# Nanobody design against the terminase large subunit

Target, the terminase large subunit: MNEWLDDVDIARYEDLYKTNPRRARIVCDGDWGVAEGLVFDNFEVKEFDWLKVFKRTQEKAHGSDFGFTHDPTTLISTVVDIKNKELWIYDEHYEKGMLTDEIYQMYVDKGYKDALIVADSAEKRLIAEIKRKGIPNIKPSIKGQGSIMQGVQFIQGFKIYVHPTCVHTIEELNTYTFDQDKEGNWLNQPIDRNNHLLDGLRYSLERFHLPHKQTKTNVRKNISTIKSMGL

Starting nanobody, numbered sequentially rather than by an antibody scheme: QGQLVESGGGLVQPGGSLRLSCADAGDLFSFRFMAWYRQAPGKERELVARITNIGKTKYADFVKGRFTISRDNAKSTLYLQMNSLKPEDTAMYYCARLFRISENTWLPYWGQGTRVTVSA

Folding the sequences together gives this model.
Amino acid sequence: MNEWLDDVDIARYEDLYKTNPRRARIVCDGDWGVAEGLVFDNFEVKEFDWLKVFKRTQEKAHGSDFGFTHDPTTLISTVVDIKNKELWIYDEHYEKGMLTDEIYQMYVDKGYKDALIVADSAEKRLIAEIKRKGIPNIKPSIKGQGSIMQGVQFIQGFKIYVHPTCVHTIEELNTYTFDQDKEGNWLNQPIDRNNHLLDGLRYSLERFHLPHKQTKTNVRKNISTIKSMGL
Amino acid sequence: QGQLVESGGGLVQPGGSLRLSCADAGDLFSFRFMAWYRQAPGKERELVARITNIGKTKYADFVKGRFTISRDNAKSTLYLQMNSLKPEDTAMYYCARLFRISENTWLPYWGQGTRVTVSA
């Protein structure tokens, strides 16, 4: 039942974008044209050939978030242009109730069997199962103190281009806000919903901004000093 | 996601009032910009009013204080209170979800509409 509604919603969004008269659009300027509290507000929906962008940048990123009954399993695929600070989101998957074999098959069907895929580290058993089935480069995201806002702030430095077929990503970009207190003040943390594709995006970009972790060799050289810090 | 269902249209005399309602069956109502559009016979669909996710409003110039857009996030319902109605307000009225596609451009996703007729 939900897949039927999702399919209808996807067709409506693509049709809306391509067939909607330009004169019916709201062209918003000034204060009212900016959605208040959006975590990522520097984005544009446009058609593009991701292969042409990829030939120029030579960088892609794939991220996944896993769910089942109440939350979708997601994949988001992006061509990354670090030099020009651009993210070109060209592919997505968004589906509830996916079993392990179905997730594996989805990666294969999209041609991502050998791709680096960074997925939610809370699901390490599922990651291991998918890797065993034949996705050798799926890896867990890095857990760390403050990592959500660090990843958010990194993404906020980019212009985001989204292919019109990525309808769920567009929905999340439109609805992913910072949290508010009871008095309506914006808090410095995002809401914990409307984020399944955007969390995947954050995971997929960790290698571009997170520091190299200290090796065990380096730790042993500095044991007397570093152990006292408790980090 | 789900449908937008407008209601509350009807026949009314000039100077009368109507309240339109729009039930949003989708599950992200409180995060969305919403709007009312109208389409008179033989004319293009035009924006009447829009309301942001936090309740800020804007109105087309022809409204001139006669209409009030509002939302009830607990009920996932959008309203248009229409007062001092004129014959030129006769149109099909559409509820819309607004989707931002760039800094200055929003696309509407419309419901089925409800008819308003203002005549003596």

All structures and binding effects described here came from computation, not from experiment.

## Step 1. Ile101→Thr + Ser102→Asp

In the binder's CDR3, Ile101 lay against target Tyr17 and Val45, with a main-chain hydrogen bond to Val45, while Ser102 touched target Glu44. Predicted affinity decreased, and the starting design remained the parent sequence. The variant could not be placed reliably. Threonine may have given up hydrophobic contact, or aspartate may have been repelled by Glu44.

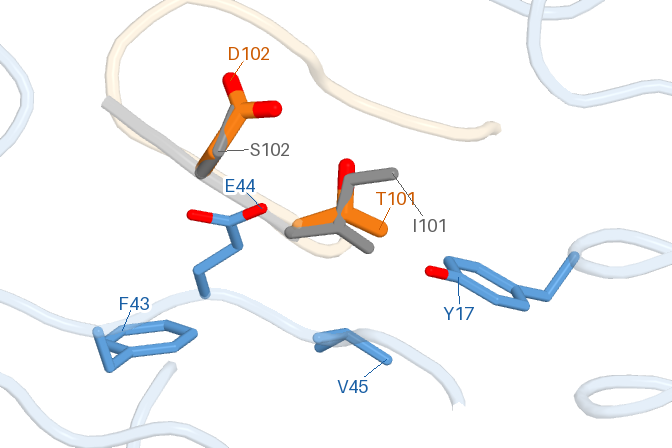
Ile101→Thr + Ser102→Asp, with old side chains in gray, new ones in orange, and target Tyr17, Glu44 and Val45 in blue. The close-ups each come from a single predicted structure, whose polar contacts are dashed; the discussion ignores those that don't recur across predictions.

## Step 2. Ile101→Val + Glu103→His

This step shortened binder Ile101 beside target Tyr17 and Val45 and replaced binder Glu103, which only grazed target Gly33 and Phe43. The variant was a poorer predicted binder and was dropped. Its binding mode was uncertain, so reduced hydrophobic bulk at 101 was only one possible cause.

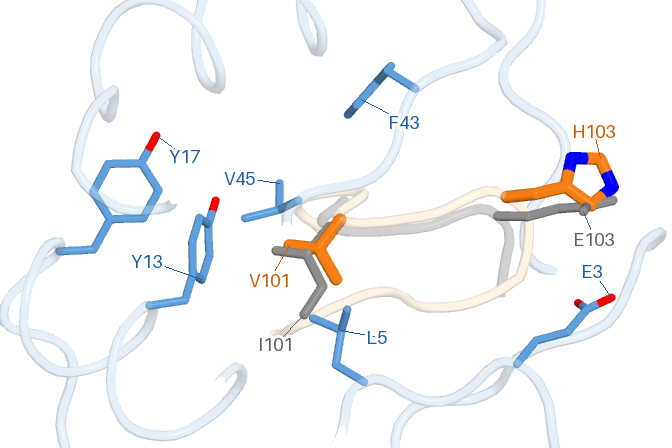
Ile101→Val + Glu103→His with target Tyr17, Phe43 and Val45.

## Step 3. Arg100→Thr + Asn104→Met

CDR3 Arg100 rested on target Phe43, hydrogen-bonded to the backbone of target Asp41, and bonded through its own backbone to target Asn174. Binder Asn104 shared a main-chain hydrogen bond with target Cys28. The double mutant was expected to be a weaker binder and was not kept. No dependable pose emerged, but threonine was probably too short to stand in for arginine.

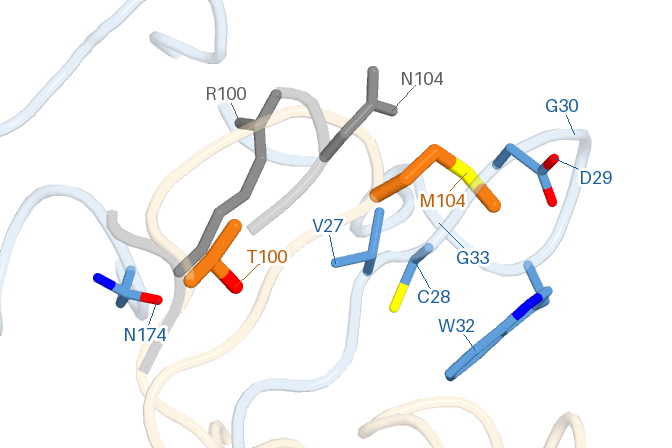
Arg100→Thr + Asn104→Met laid onto the parent's pose, with target Cys28, Gly33 and Asn174.

## Step 4. Arg100→His

Here binder Arg100, the partner of target Asp41, Phe43 and Asn174, was changed alone. Predicted affinity decreased, leaving the parent sequence in place. Although the new contacts were unresolved, the result suggested that this site suited arginine's reach and hydrogen-bond donors better than a compact ring.

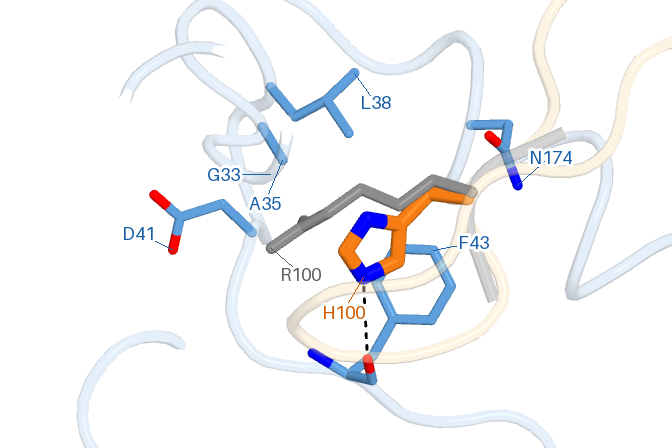
Arg100→His with target Asp41, Phe43 and Asn174.

## Step 5. Arg100→Thr + Thr105→Tyr

Binder Arg100, beside target Asp41 and Phe43, was mutated along with CDR3 Thr105, which leaned on target Arg25. This gave a poorer predicted binder, which was set aside. There was no trustworthy model of the complex. Losing the arginine could have explained the result, leaving the tyrosine's effect unknown.

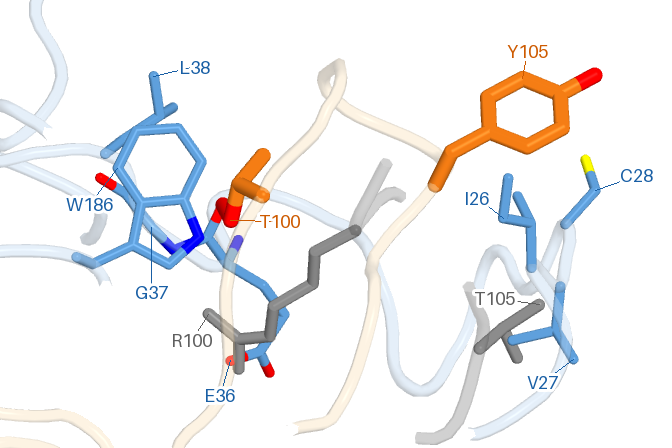
Arg100→Thr + Thr105→Tyr with target Ile26, Cys28, Glu36 and Trp186.

## Step 6. Tyr109→Thr

Tyr109, at the end of CDR3, touched target Arg12 and Leu16 on a helix and hydrogen-bonded to Arg12. The threonine variant was expected to be a weaker binder and was discarded. Its placement was unclear, though the shorter side chain probably could not reach that helix.

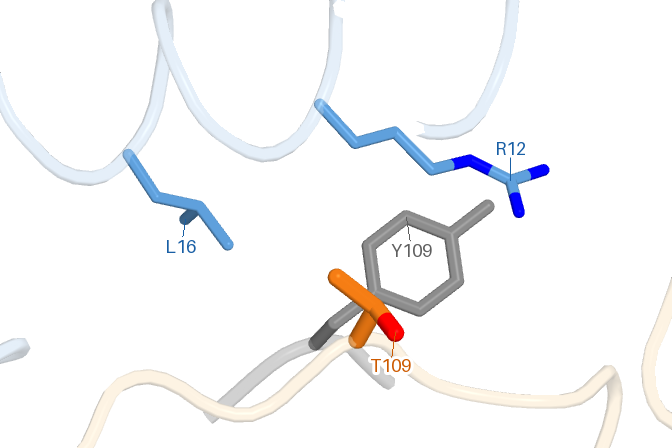
Tyr109→Thr with target Arg12 and Leu16.

## Step 7. Phe99→Ile + Ile101→Trp

In CDR3, Phe99 contacted target Tyr13, and Ile101 contacted target Tyr17 and Val45. Predicted affinity increased, and this variant became the parent sequence.

Binder Ile99 touched both Tyr13 and Tyr17. Binder Trp101 kept the main-chain bond and packing with Val45 and reached target Pro164 and Ile170. Elsewhere, binder Lys58 and Tyr109 lost their packing against target Trp32 and Arg12, respectively. The large indole may have filled a hydrophobic patch more completely, but neither mutation was tested alone.

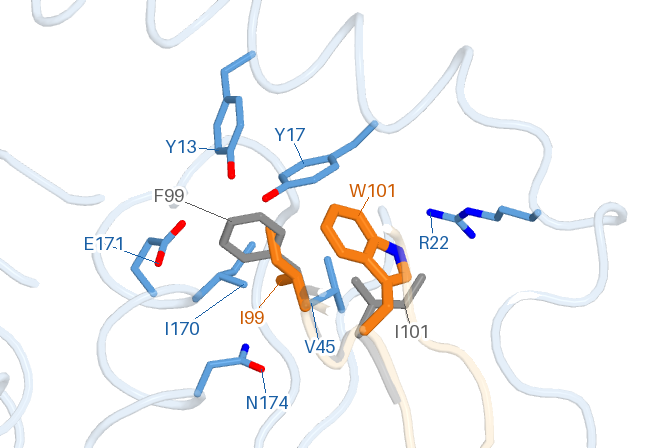
Phe99→Ile + Ile101→Trp with target Tyr13, Tyr17, Val45 and Ile170.

## Step 8. Trp101→Ser + Leu107→Ile

Binder Trp101 sat among target Val45, Pro164 and Ile170, whereas CDR3 Leu107 had no consistent target contact in this parent. The variant was a far poorer predicted binder and was rejected. It had no reliable pose, but a small, polar serine would likely have left the hydrophobic patch uncovered.

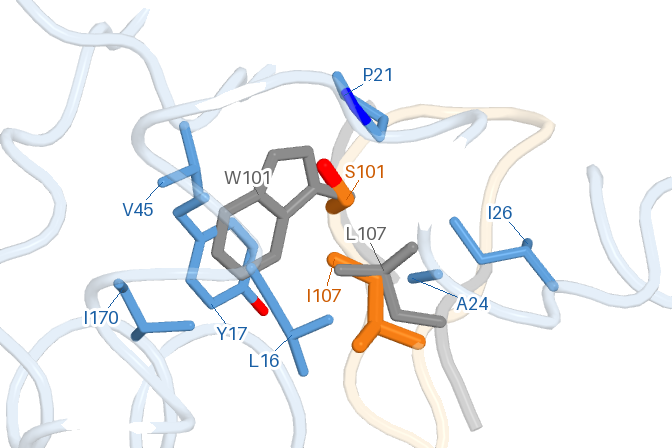
Trp101→Ser + Leu107→Ile with target Tyr17, Ala24, Val45 and Ile170.

## Step 9. Ser102→His

Binder Ser102 lay against Glu44 on a target strand. With histidine there, predicted affinity decreased, so serine stayed. His102 still touched Glu44, but the binder shifted, bringing its Leu107 against target Ala24 and its Tyr109 against target Arg12. These contacts did not explain the decrease, though the shift hinted at limited room for a ring.

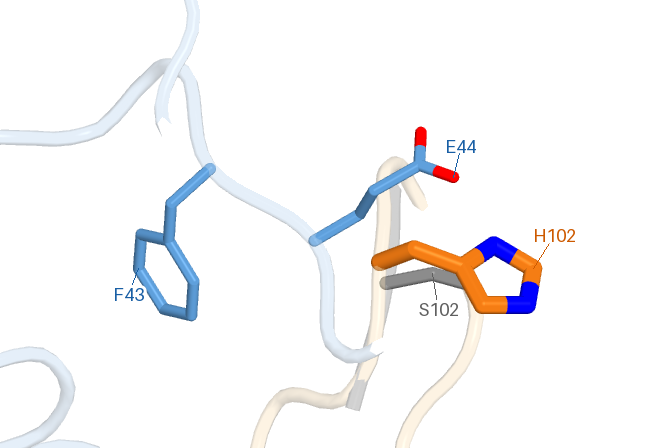
Ser102→His with target Phe43 and Glu44.

## Step 10. Arg32→Tyr

Arg32 in CDR1 formed a salt bridge with target Glu171. The tyrosine variant was expected to be a stronger binder and became the parent sequence. Tyr32 gave up the bridge and settled against the target's helical Asn174 and Thr175, while binder Tyr109 gained contact with target Leu16. Ring packing may have been worth more than an ion pair, which carries a cost for shedding water.

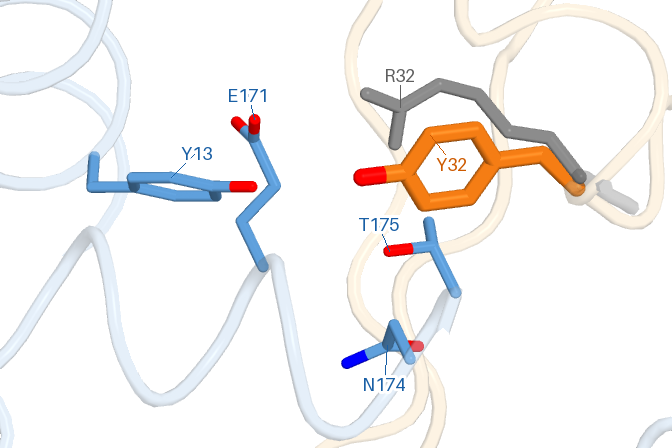
Arg32→Tyr with target Glu171, Asn174 and Thr175.

## Step 11. Thr105→Tyr + Trp106→Tyr

In CDR3, Thr105 touched target Arg25 and Trp106 touched target Cys28. The pair of tyrosines made a better predicted binder, and both were carried forward.

Binder Tyr105 spanned target Pro21 and Arg25. Binder Tyr106 contacted target Cys28 and Trp32 and hydrogen-bonded to the Trp32 backbone. The pose moved, with binder Arg100 now packing against target Asp41 and binder Tyr109 leaving target Leu16. Broader packing and the new hydrogen bond plausibly helped, though the mutations' shares could not be separated.

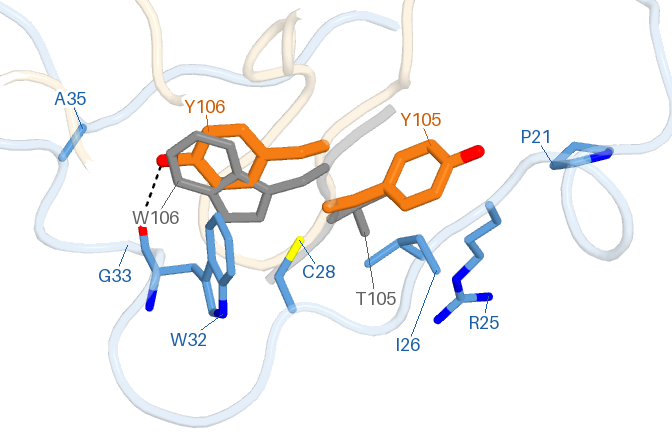
Thr105→Tyr + Trp106→Tyr with target Pro21, Arg25, Cys28 and Trp32.

## Step 12. Arg100→Leu + Pro108→Val

Binder Arg100 now hydrogen-bonded to the backbones of target Gly33 and Asp41, besides contacting Phe43 and Asn174. CDR3 Pro108 rested on target Ala24. Predicted affinity decreased sharply, and neither mutation was kept. The complex could not be modelled with confidence. Leucine lacks side-chain hydrogen-bond donors, and removing proline may also have loosened the loop.

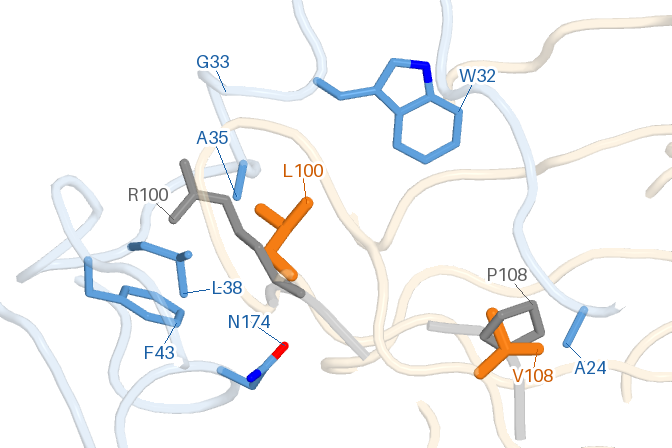
Arg100→Leu + Pro108→Val laid onto the parent's pose, with target Ala24, Gly33 and Phe43.

## Step 13. Trp101→Leu + Tyr105→Glu

Binder Trp101 contacted target Tyr17, Val45 and Ile170, and binder Tyr105 covered target Pro21 and Arg25. Predicted affinity was essentially unchanged, and the parent sequence was retained.

Leu101 kept Tyr17 and Val45, including the main-chain bond, and traded Ile170 for Arg25. Glu105 lost Pro21 but formed a salt bridge with Arg25. Binder Asn104 and Tyr106 gained main-chain bonds to target Cys28 and Ile26, respectively. Gains and losses apparently balanced.

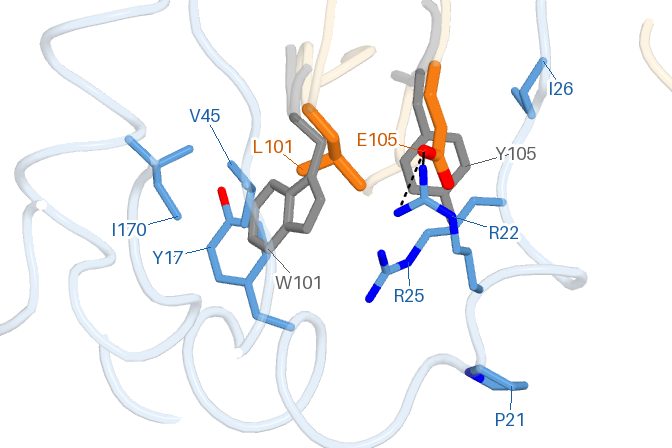
Trp101→Leu + Tyr105→Glu with target Tyr17, Pro21, Arg25 and Val45.

## Step 14. Leu28→Trp + Ser102→Tyr

CDR1 Leu28 touched target Glu171, and CDR3 Ser102 touched target Glu44. With both enlarged, the design was expected to be a much weaker binder and was dropped. No clear binding mode was found. Either ring could have crowded the interface, and crowding at 102 would fit step 9.

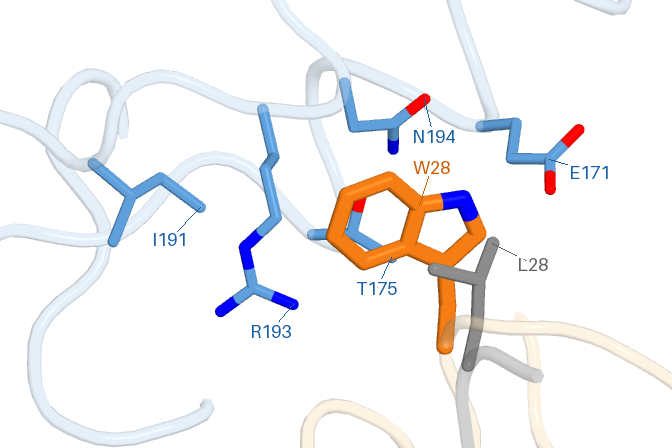
Leu28→Trp with target Glu171, Thr175 and Arg193.

## Step 15. Tyr105→Glu

Binder Tyr105, lying across target Pro21 and Arg25, was now mutated alone. The result was a poorer predicted binder, so tyrosine stayed.

Glu105 formed a salt bridge with Arg25 and touched target Val27 but lost Pro21. In the shifted pose, binder Arg50 bonded to the backbone of target Asp31, binder Asn53 met target Ala35, and binder Arg100 swapped packing on target Asp41 for Val34. The charge pair seemingly did not replace the ring, which implied that Leu101 had compensated in step 13.

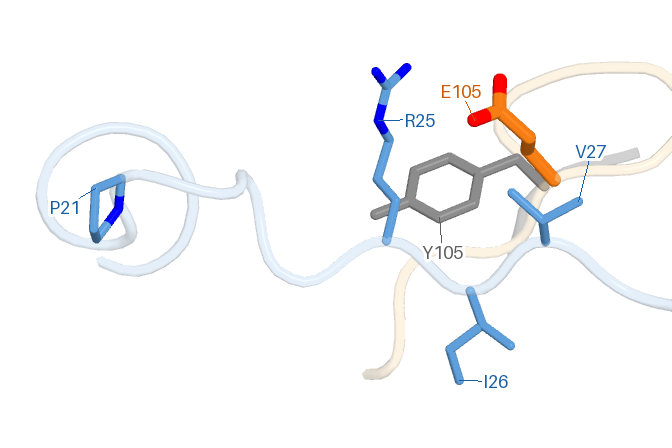
Tyr105→Glu with target Pro21, Arg25 and Val27.

## Step 16. Phe31→Leu + Thr52→Gly

CDR1 Phe31 nestled against target Thr175, Ile191 and Arg193, while CDR2 Thr52 made no lasting target contact. Predicted affinity decreased greatly, and the variant was rejected.

Leu31 retained only Thr175, and Gly52 just brushed target Glu36. The binder shifted, and its Tyr105 picked up target Val27. Lost aromatic packing was a likely cause, although glycine might also have made CDR2 too flexible.

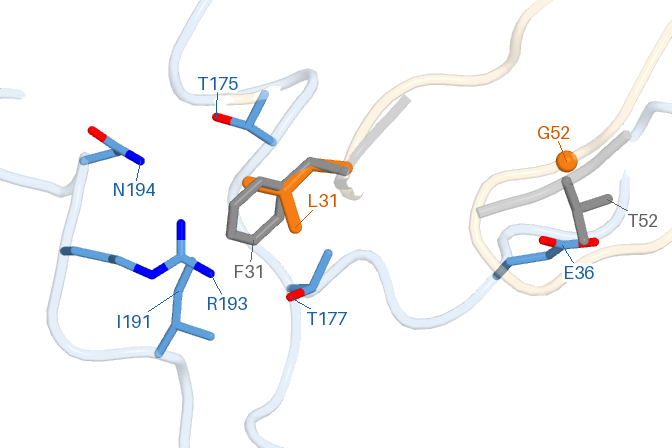
Phe31→Leu + Thr52→Gly with target Glu36, Thr175, Ile191 and Arg193.

## Step 17. Arg100→Ser + Leu107→Lys

Binder Arg100 engaged target Gly33, Asp41, Phe43 and Asn174, and binder Leu107 lay against target Tyr17. The mutant was a far poorer predicted binder and was not adopted. Its contacts could not be established. Serine probably forfeited arginine's side-chain bonds, and lysine may have put a charge at a nonpolar contact.

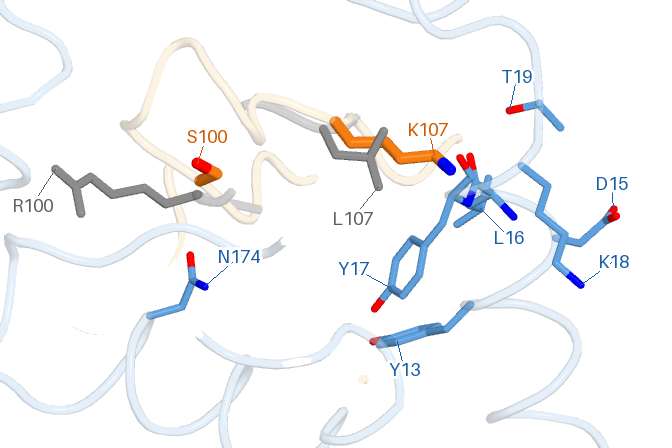
Arg100→Ser + Leu107→Lys laid onto the parent's pose, with target Tyr13, Tyr17 and Asn174.

## Final design

The best design came from step 11 and carried Arg32→Tyr + Phe99→Ile + Ile101→Trp + Thr105→Tyr + Trp106→Tyr. It was expected to be a far stronger binder than the start, and its interface was modelled with confidence.

Final sequence: QGQLVESGGGLVQPGGSLRLSCADAGDLFSFYFMAWYRQAPGKERELVARITNIGKTKYADFVKGRFTISRDNAKSTLYLQMNSLKPEDTAMYYCARLIRWSENYYLPYWGQGTRVTVSA

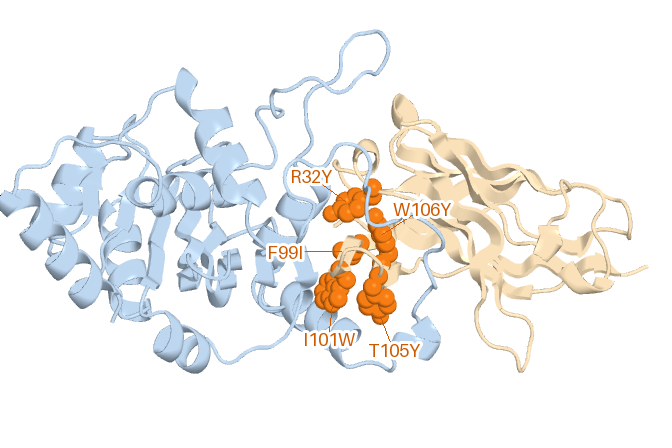
The final complex, with the target in pale blue, the binder in pale orange and the mutated side chains as orange spheres.

## What this target wants from a binder

The predictions favored a CDR3 anchored by Arg100, whose long side chain bonded to the target backbone at Gly33 and Asp41. Every variant lacking it fared worse. They also favored a large hydrophobic residue at binder position 101, facing target Tyr17 and Val45: tryptophan, or leucine, which was tested only alongside Glu105. Tyrosines at binder 105 and 106 were favored as a pair against target Pro21, Arg25, Cys28 and Trp32.

In CDR1, the models preferred Tyr32 against target Asn174 and Thr175 and, on less direct evidence, Phe31 against target Ile191 and Arg193. CDR2 Asn53, Ile54 and Lys56 surrounded target Glu36 but were never varied.

The predictions argued against small residues at binder 101, bulky ones at 102, and choosing a salt bridge over tyrosine packing at 32 or 105. Shortening binder Tyr109 was also unfavorable in the starting design, although that residue made no steady contact in the final one.